# Mutating a minibinder against HisH

The starting design was a minibinder of 66 residues, modelled against HisH from Clostridia, the glutaminase subunit of imidazole glycerol phosphate synthase. All structures and effects described here were computed rather than measured, with each outcome resting on how a structure prediction model scored the interface.

Target sequence: MIFIVDYGMGNLGSVAKALDYLGFSNRITQDPEQVASAERLILPGVGAMEYAVRQLERLGLDQAIRSYLSTGRPFLGICLGMQLMFESSEEGNARGLGLLPGVVRRFPAQPGLKVPHMGWNRLENSRLPILPEGGSFYFVHSYYADPADPALVAARSTHGIPFAAAVQTGPILLTQFHPEKSGDAGLELLSRWAGQTDGGCPWDSETTGGAAR

Starting binder: QDYYYLTDEEDALFFEAFIEFDEKADEIFPNPELEELEVFEDEDGNLRVRLTLTTNGKEYEVDAVR

The binder met the target in three segments. Its N-terminal loop, Y3 to L6, lay along target residues R106 to P116. Its first helix set F14, F15 and F18 against a largely nonpolar patch around target P116, M118 and V140, flanked by salt bridges from binder D8 and D11 to target R106 and from binder D22 to target K181. The following loop ran past target K17, Y21, K181, W120 and Y138.

Each trial was compared with the parent, meaning the best design up to that point. Mutated positions always belong to the binder.

## Trial 1: F to R at position 18

In the first helix, binder F18 rested against target M118, V140 and K181. Mutating it to arginine was expected to hurt greatly, and the parent was kept. The model could not place the variant with confidence. A likely explanation is that a charged group suited the nonpolar methionine and valine poorly and was also repelled by the lysine.

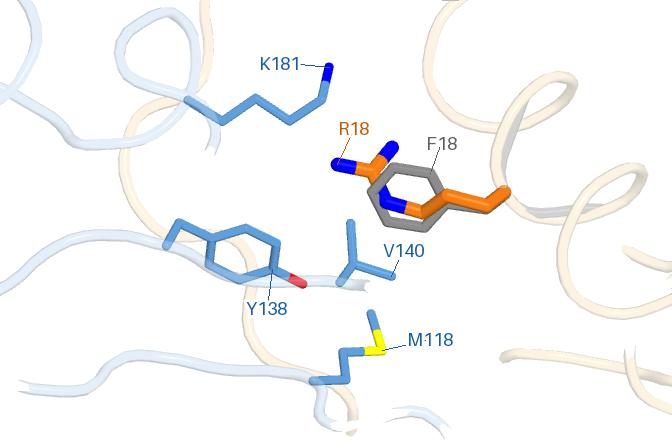
F to R at position 18, overlaid on the parent's pose, with the old side chain gray, the new one orange, and target M118, Y138, V140 and K181 blue. Here and below, any dashes link polar atoms that lie close in one sampled model; the discussion ignores those that don't recur across predictions.

## Trial 2: L to D at position 6

Binder L6 touched target P116 and made backbone hydrogen bonds with target R106 and V115. The aspartate variant was about level with the parent by the score and was not adopted. D6 had no lasting contact, and binder Y4 lost its backbone bond to target V115. New packing elsewhere, including binder Y5 against target P116, may have compensated.

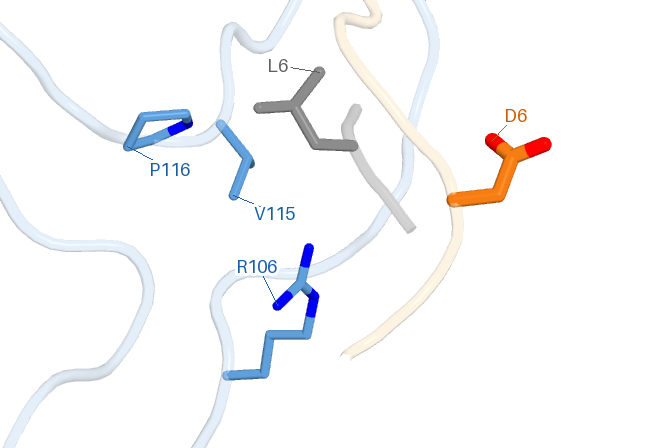
L to D at position 6, with target R106, V115 and P116.

## Trial 3: N to S at position 31 and P to E at position 32

In the loop after the helix, binder N31 lay against target W120, while P32 touched target Y138 and bonded to it through the backbone. The double mutant was expected to be a stronger binder and became the parent.

S31 reached both target rings, and E32 kept the backbone bond while adding a salt bridge to target K181. The charge pair plausibly helped, as might the backbone freedom gained by removing proline, but the two mutations were not tested separately.

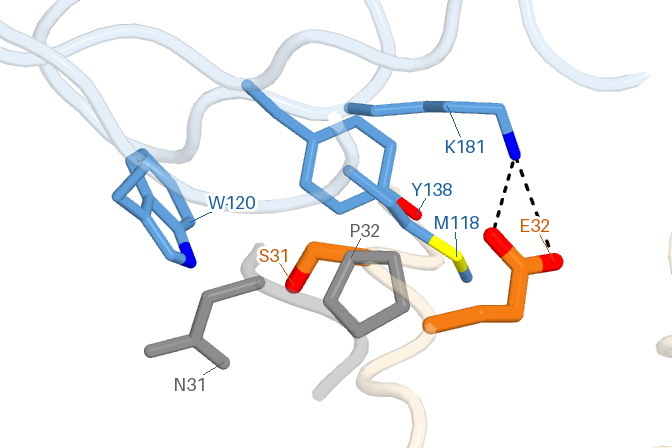
N to S at position 31 and P to E at position 32, with target M118, W120, Y138 and K181.

## Trial 4: L to M at position 51

Binder L51, in the second strand, had no consistent contact with the target. Methionine was expected to make little difference, so leucine stayed. M51 also remained off the interface, although binder E23 now touched target N11. Exchanging similar nonpolar residues at this site probably disturbed little.

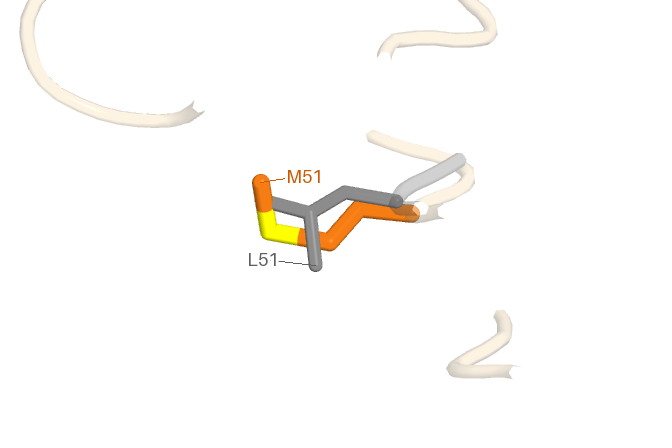
L to M at position 51, with no target residue near enough to show.

## Trial 5: S to D at position 31

The parent's S31 sat against target W120 and Y138. With aspartate there, the design was about as likely to bind, by the model, and serine was retained. D31 only grazed target W120, and binder E32 lost its backbone bond to target Y138. Added packing by binder F14 and F18 may have offset these losses.

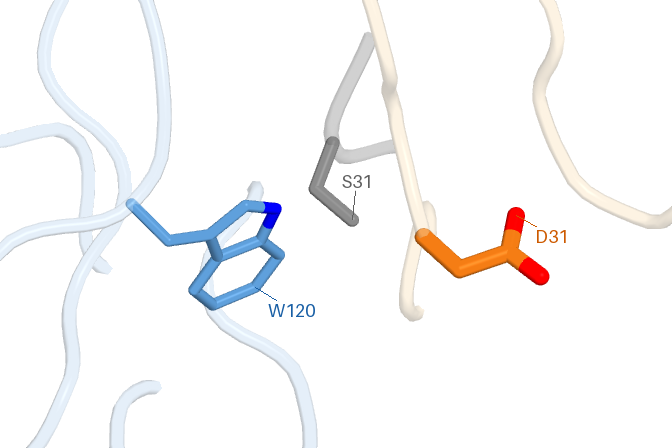
S to D at position 31 beside target W120, with the parent overlaid on the variant's pose.

## Trial 6: Y to M at position 5 and F to V at position 18

Binder Y5 nestled among target R106, P108, A109 and V115, with hydrogen bonds to R106 and the backbone of target F107. Binder F18 covered target M118 and V140. The variant was far inferior by the score and was discarded.

No reliable pose emerged. Methionine lacks the ring and hydroxyl of tyrosine, and valine is much shorter than phenylalanine and less suited to a helix, so either mutation could have been responsible.

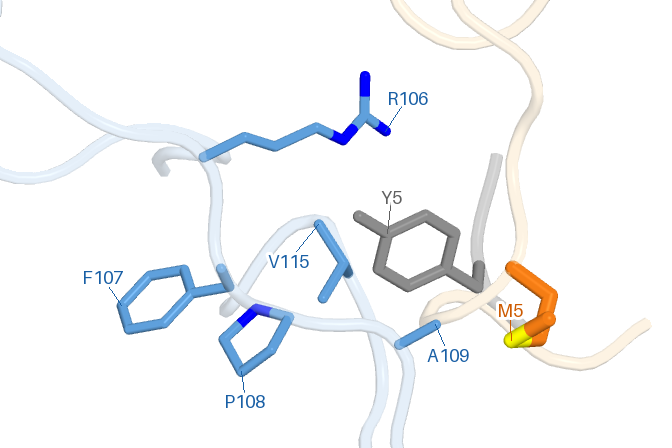
Y to M at position 5, overlaid on the parent's pose, with target R106, F107, P108, A109 and V115.

## Trial 7: Y to E at position 5 and F to V at position 29

Binder Y5 occupied its site beside target R106 and P108, while F29 leaned on target A18, Y21 and L187. Together these mutations were expected to give a much weaker binder, and neither was kept.

E5 made no stable contact, and binder Y4 and L6 lost their backbone bonds to target V115. V29 lay against target K181, G183 and L187. Losing the tyrosine may have loosened the N-terminal loop, though a cost from valine could not be excluded.

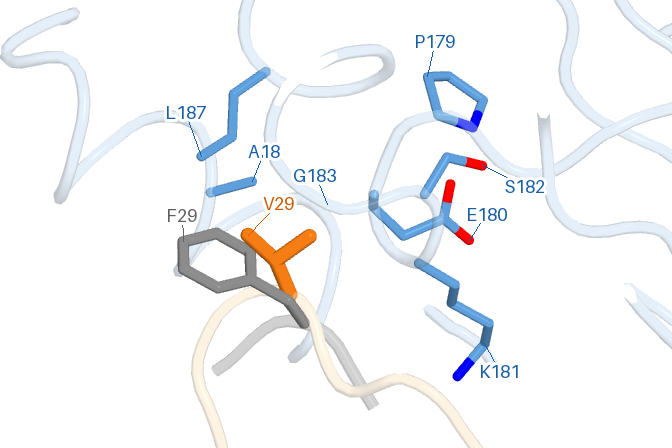
F to V at position 29, with target A18, K181, G183 and L187.

## Trial 8: Q to Y at position 1

The binder's first residue, Q1, merely brushed target K114. Tyrosine was expected neither to help nor to hurt, and the parent stood. The new ring found no regular partner, perhaps because the chain end was too mobile to hold it against the surface.

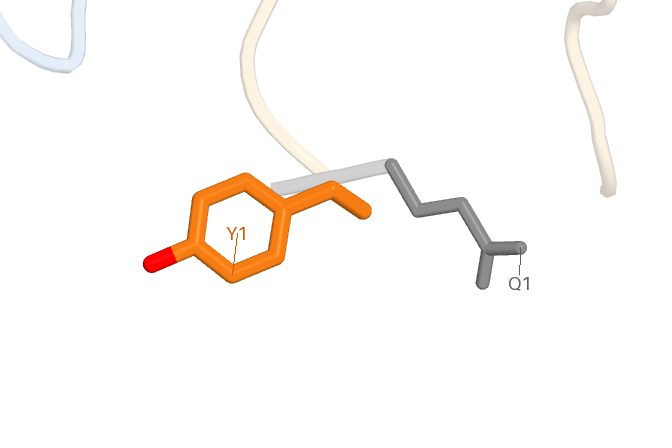
Q to Y at position 1, with no target residue in drawing range.

## Trial 9: F to Y at position 15

Binder F15 projected from the helix toward target V46, P116, V140 and H141. Adding a hydroxyl made the design less likely to bind, by the model, so phenylalanine stayed.

Y15 touched target V46 and G47 and formed a hydrogen bond to the backbone of target S142, but it left the other three residues. The ring apparently moved to satisfy its hydroxyl, giving up packing that the new bond did not repay.

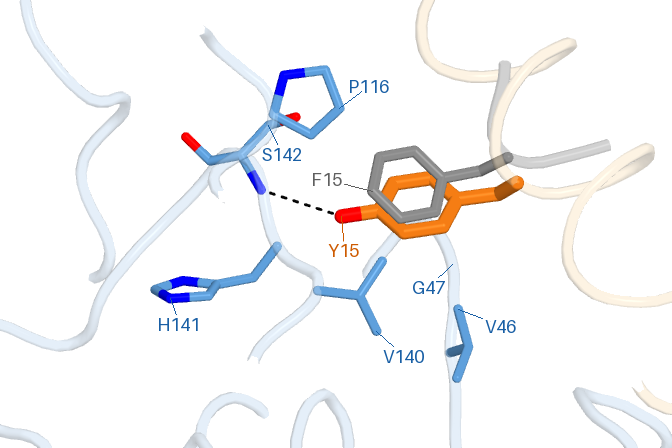
F to Y at position 15, with target V46, G47, P116, V140, H141 and S142.

## Trial 10: Y to F at position 4 and L to M at position 6

Binder Y4 lay along target K114, V115 and P116, and L6 also touched that proline. Both paired with the backbone of target V115. The mutations were expected to hurt severely and were dropped.

F4 kept its backbone bond but lost its packing, whereas M6 kept its packing but lost the bond to target V115. Since aspartate had been tolerated at position 6, suspicion falls more on position 4, although neither mutation was isolated.

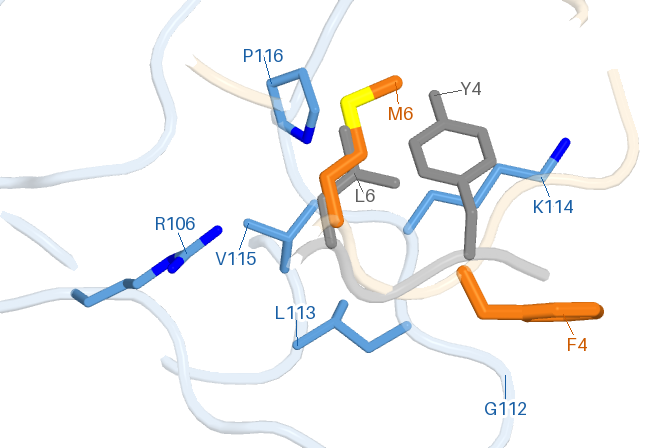
Y to F at position 4 and L to M at position 6, with target R106, K114, V115 and P116.

## Trial 11: F to Y at position 18

The ring of binder F18 rested on target M118 and V140. Tyrosine was roughly equivalent by the score and was not carried forward. Y18 held both contacts and also reached target V46, while binder S31 came away from target W120 and Y138. Alongside the arginine and valine variants, this suggests that the site favored an aromatic ring and had room for a hydroxyl.

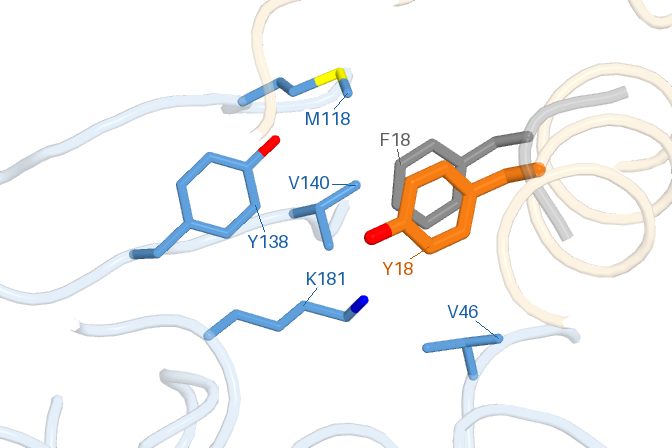
F to Y at position 18, with target V46, M118, Y138, V140 and K181.

## Trial 12: F to N at position 29

Binder F29 made nonpolar contacts with target A18, Y21 and L187. The asparagine variant was superior by the score and became the new parent.

N29 lay instead against target K181 and G183, forming hydrogen bonds to the backbone of target S182 and G183. A small amide can pair with exposed backbone groups in a loop, which probably explains the gain. Valine had reached the same region in trial 7, but its side chain could form no such bonds.

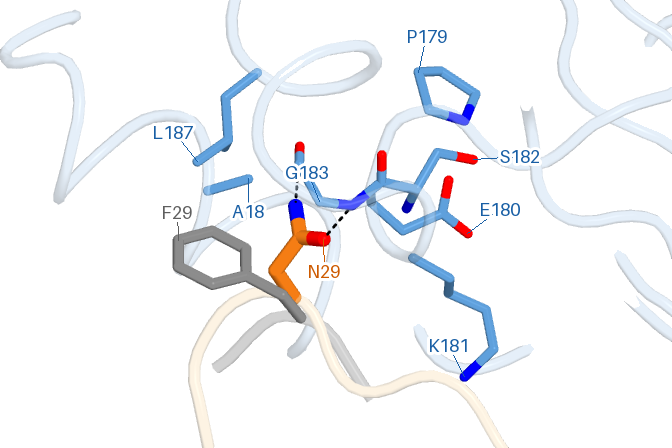
F to N at position 29, with target A18, K181, S182, G183 and L187.

## Trial 13: Y to L at position 5 and P to I at position 30

Binder Y5 still contacted target R106, P108, A109 and V115 and bonded to the backbone of target F107. Binder P30 touched target S14 and made a backbone bond to target K181. The double mutant was much less likely to bind, by the model, and was set aside.

L5 only skimmed target Q110, I30 made glancing contacts, and binder Y4 lost its packing on target V115 and P116. The missing tyrosine may again have unsettled its neighbors, but proline may also have been shaping the loop after the helix.

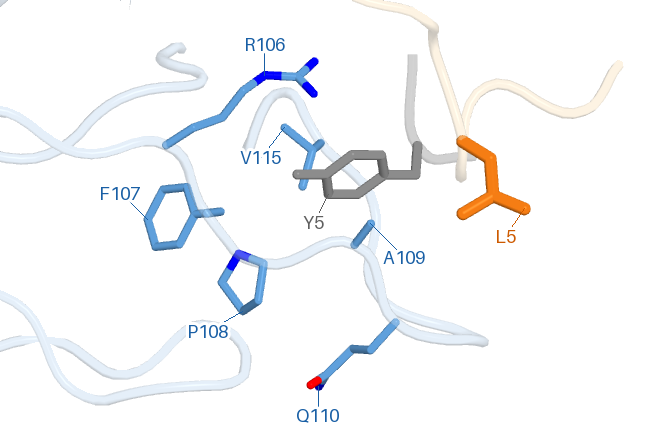
Y to L at position 5, with target R106, F107, P108, A109, Q110 and V115.

## Trial 14: E to P at position 32 and T to Y at position 52

Binder E32 formed a salt bridge with target K181 and a backbone bond with target Y138, while T52 lay off the interface in the second strand. This variant was expected to be a far weaker binder, leaving the parent in place.

The pose shifted, P32 touched only target W120, and Y52 found no lasting partner. The result is consistent with a useful role for the glutamate, although a bulky residue at position 52 could have disturbed the binder's own fold.

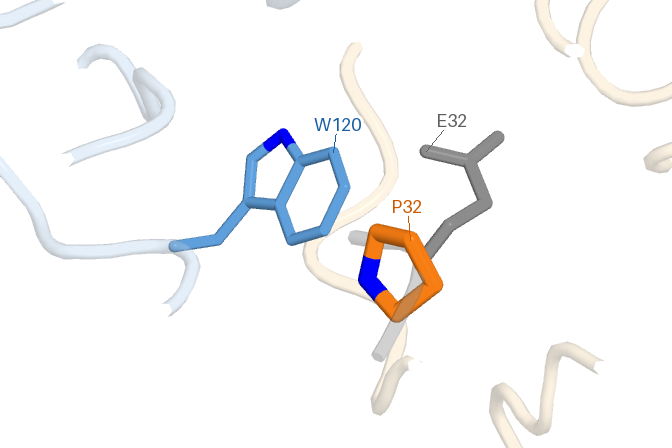
E to P at position 32 beside target W120, with the parent overlaid on the variant's pose.

## Trial 15: A to I at position 25 and D to Q at position 26

Binder A25 and D26 both made backbone hydrogen bonds to target K17, and D26 added a salt bridge to it. The two mutations were expected to hurt substantially and were rejected.

I25 lost regular contact and Q26 scarcely reached the lysine. More distant interactions also disappeared, including that of binder F15 with target V46. Removing the charge, crowding the loop with a branched side chain, or both may have released this anchor.

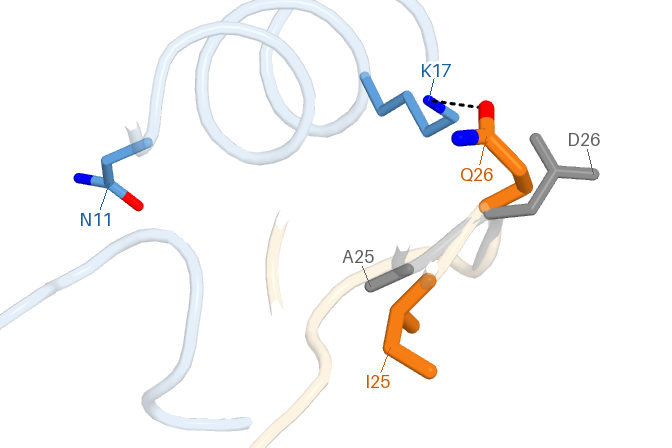
A to I at position 25 and D to Q at position 26, with target N11 and K17.

## The final design

The best design came from trial 12 and carried three mutations: F to N at position 29, N to S at position 31 and P to E at position 32. It was far superior to the starting design by the score, and its interface was predicted with confidence.

Final binder: QDYYYLTDEEDALFFEAFIEFDEKADEINPSEELEELEVFEDEDGNLRVRLTLTTNGKEYEVDAVR

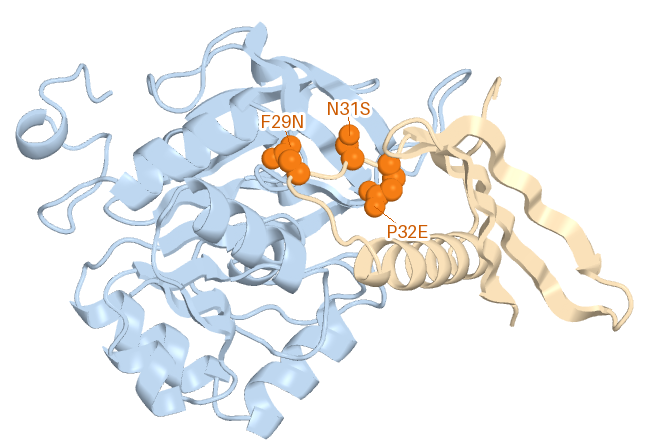
The final complex, with the target pale blue, the binder pale orange and the side chains that differ from the start as orange spheres.

## What the target wants from a binder

The predictions favored aromatic rings over the patch formed by target P116, M118 and V140. Binder position 15 preferred phenylalanine to tyrosine, while position 18 accepted either. Along target R106 to P116, they favored keeping binder Y4 and Y5. Every variant that replaced one fared much worse, although each also carried a second mutation.

All the predicted gains came from polar residues in the loop after the helix. The favored arrangement had asparagine at position 29 bonding to the backbone of target S182 and G183, and serine and glutamate at positions 31 and 32, with the acid beside target K181. Aspartate was tolerated at positions 6 and 31, and the mutations at positions 1 and 51 offered nothing.

The model argued most directly against arginine at position 18 and a hydroxyl at position 15. On the less certain evidence of paired mutations, it also discouraged replacing binder P30, restoring proline at position 32, or disturbing binder A25 and D26 where they held target K17.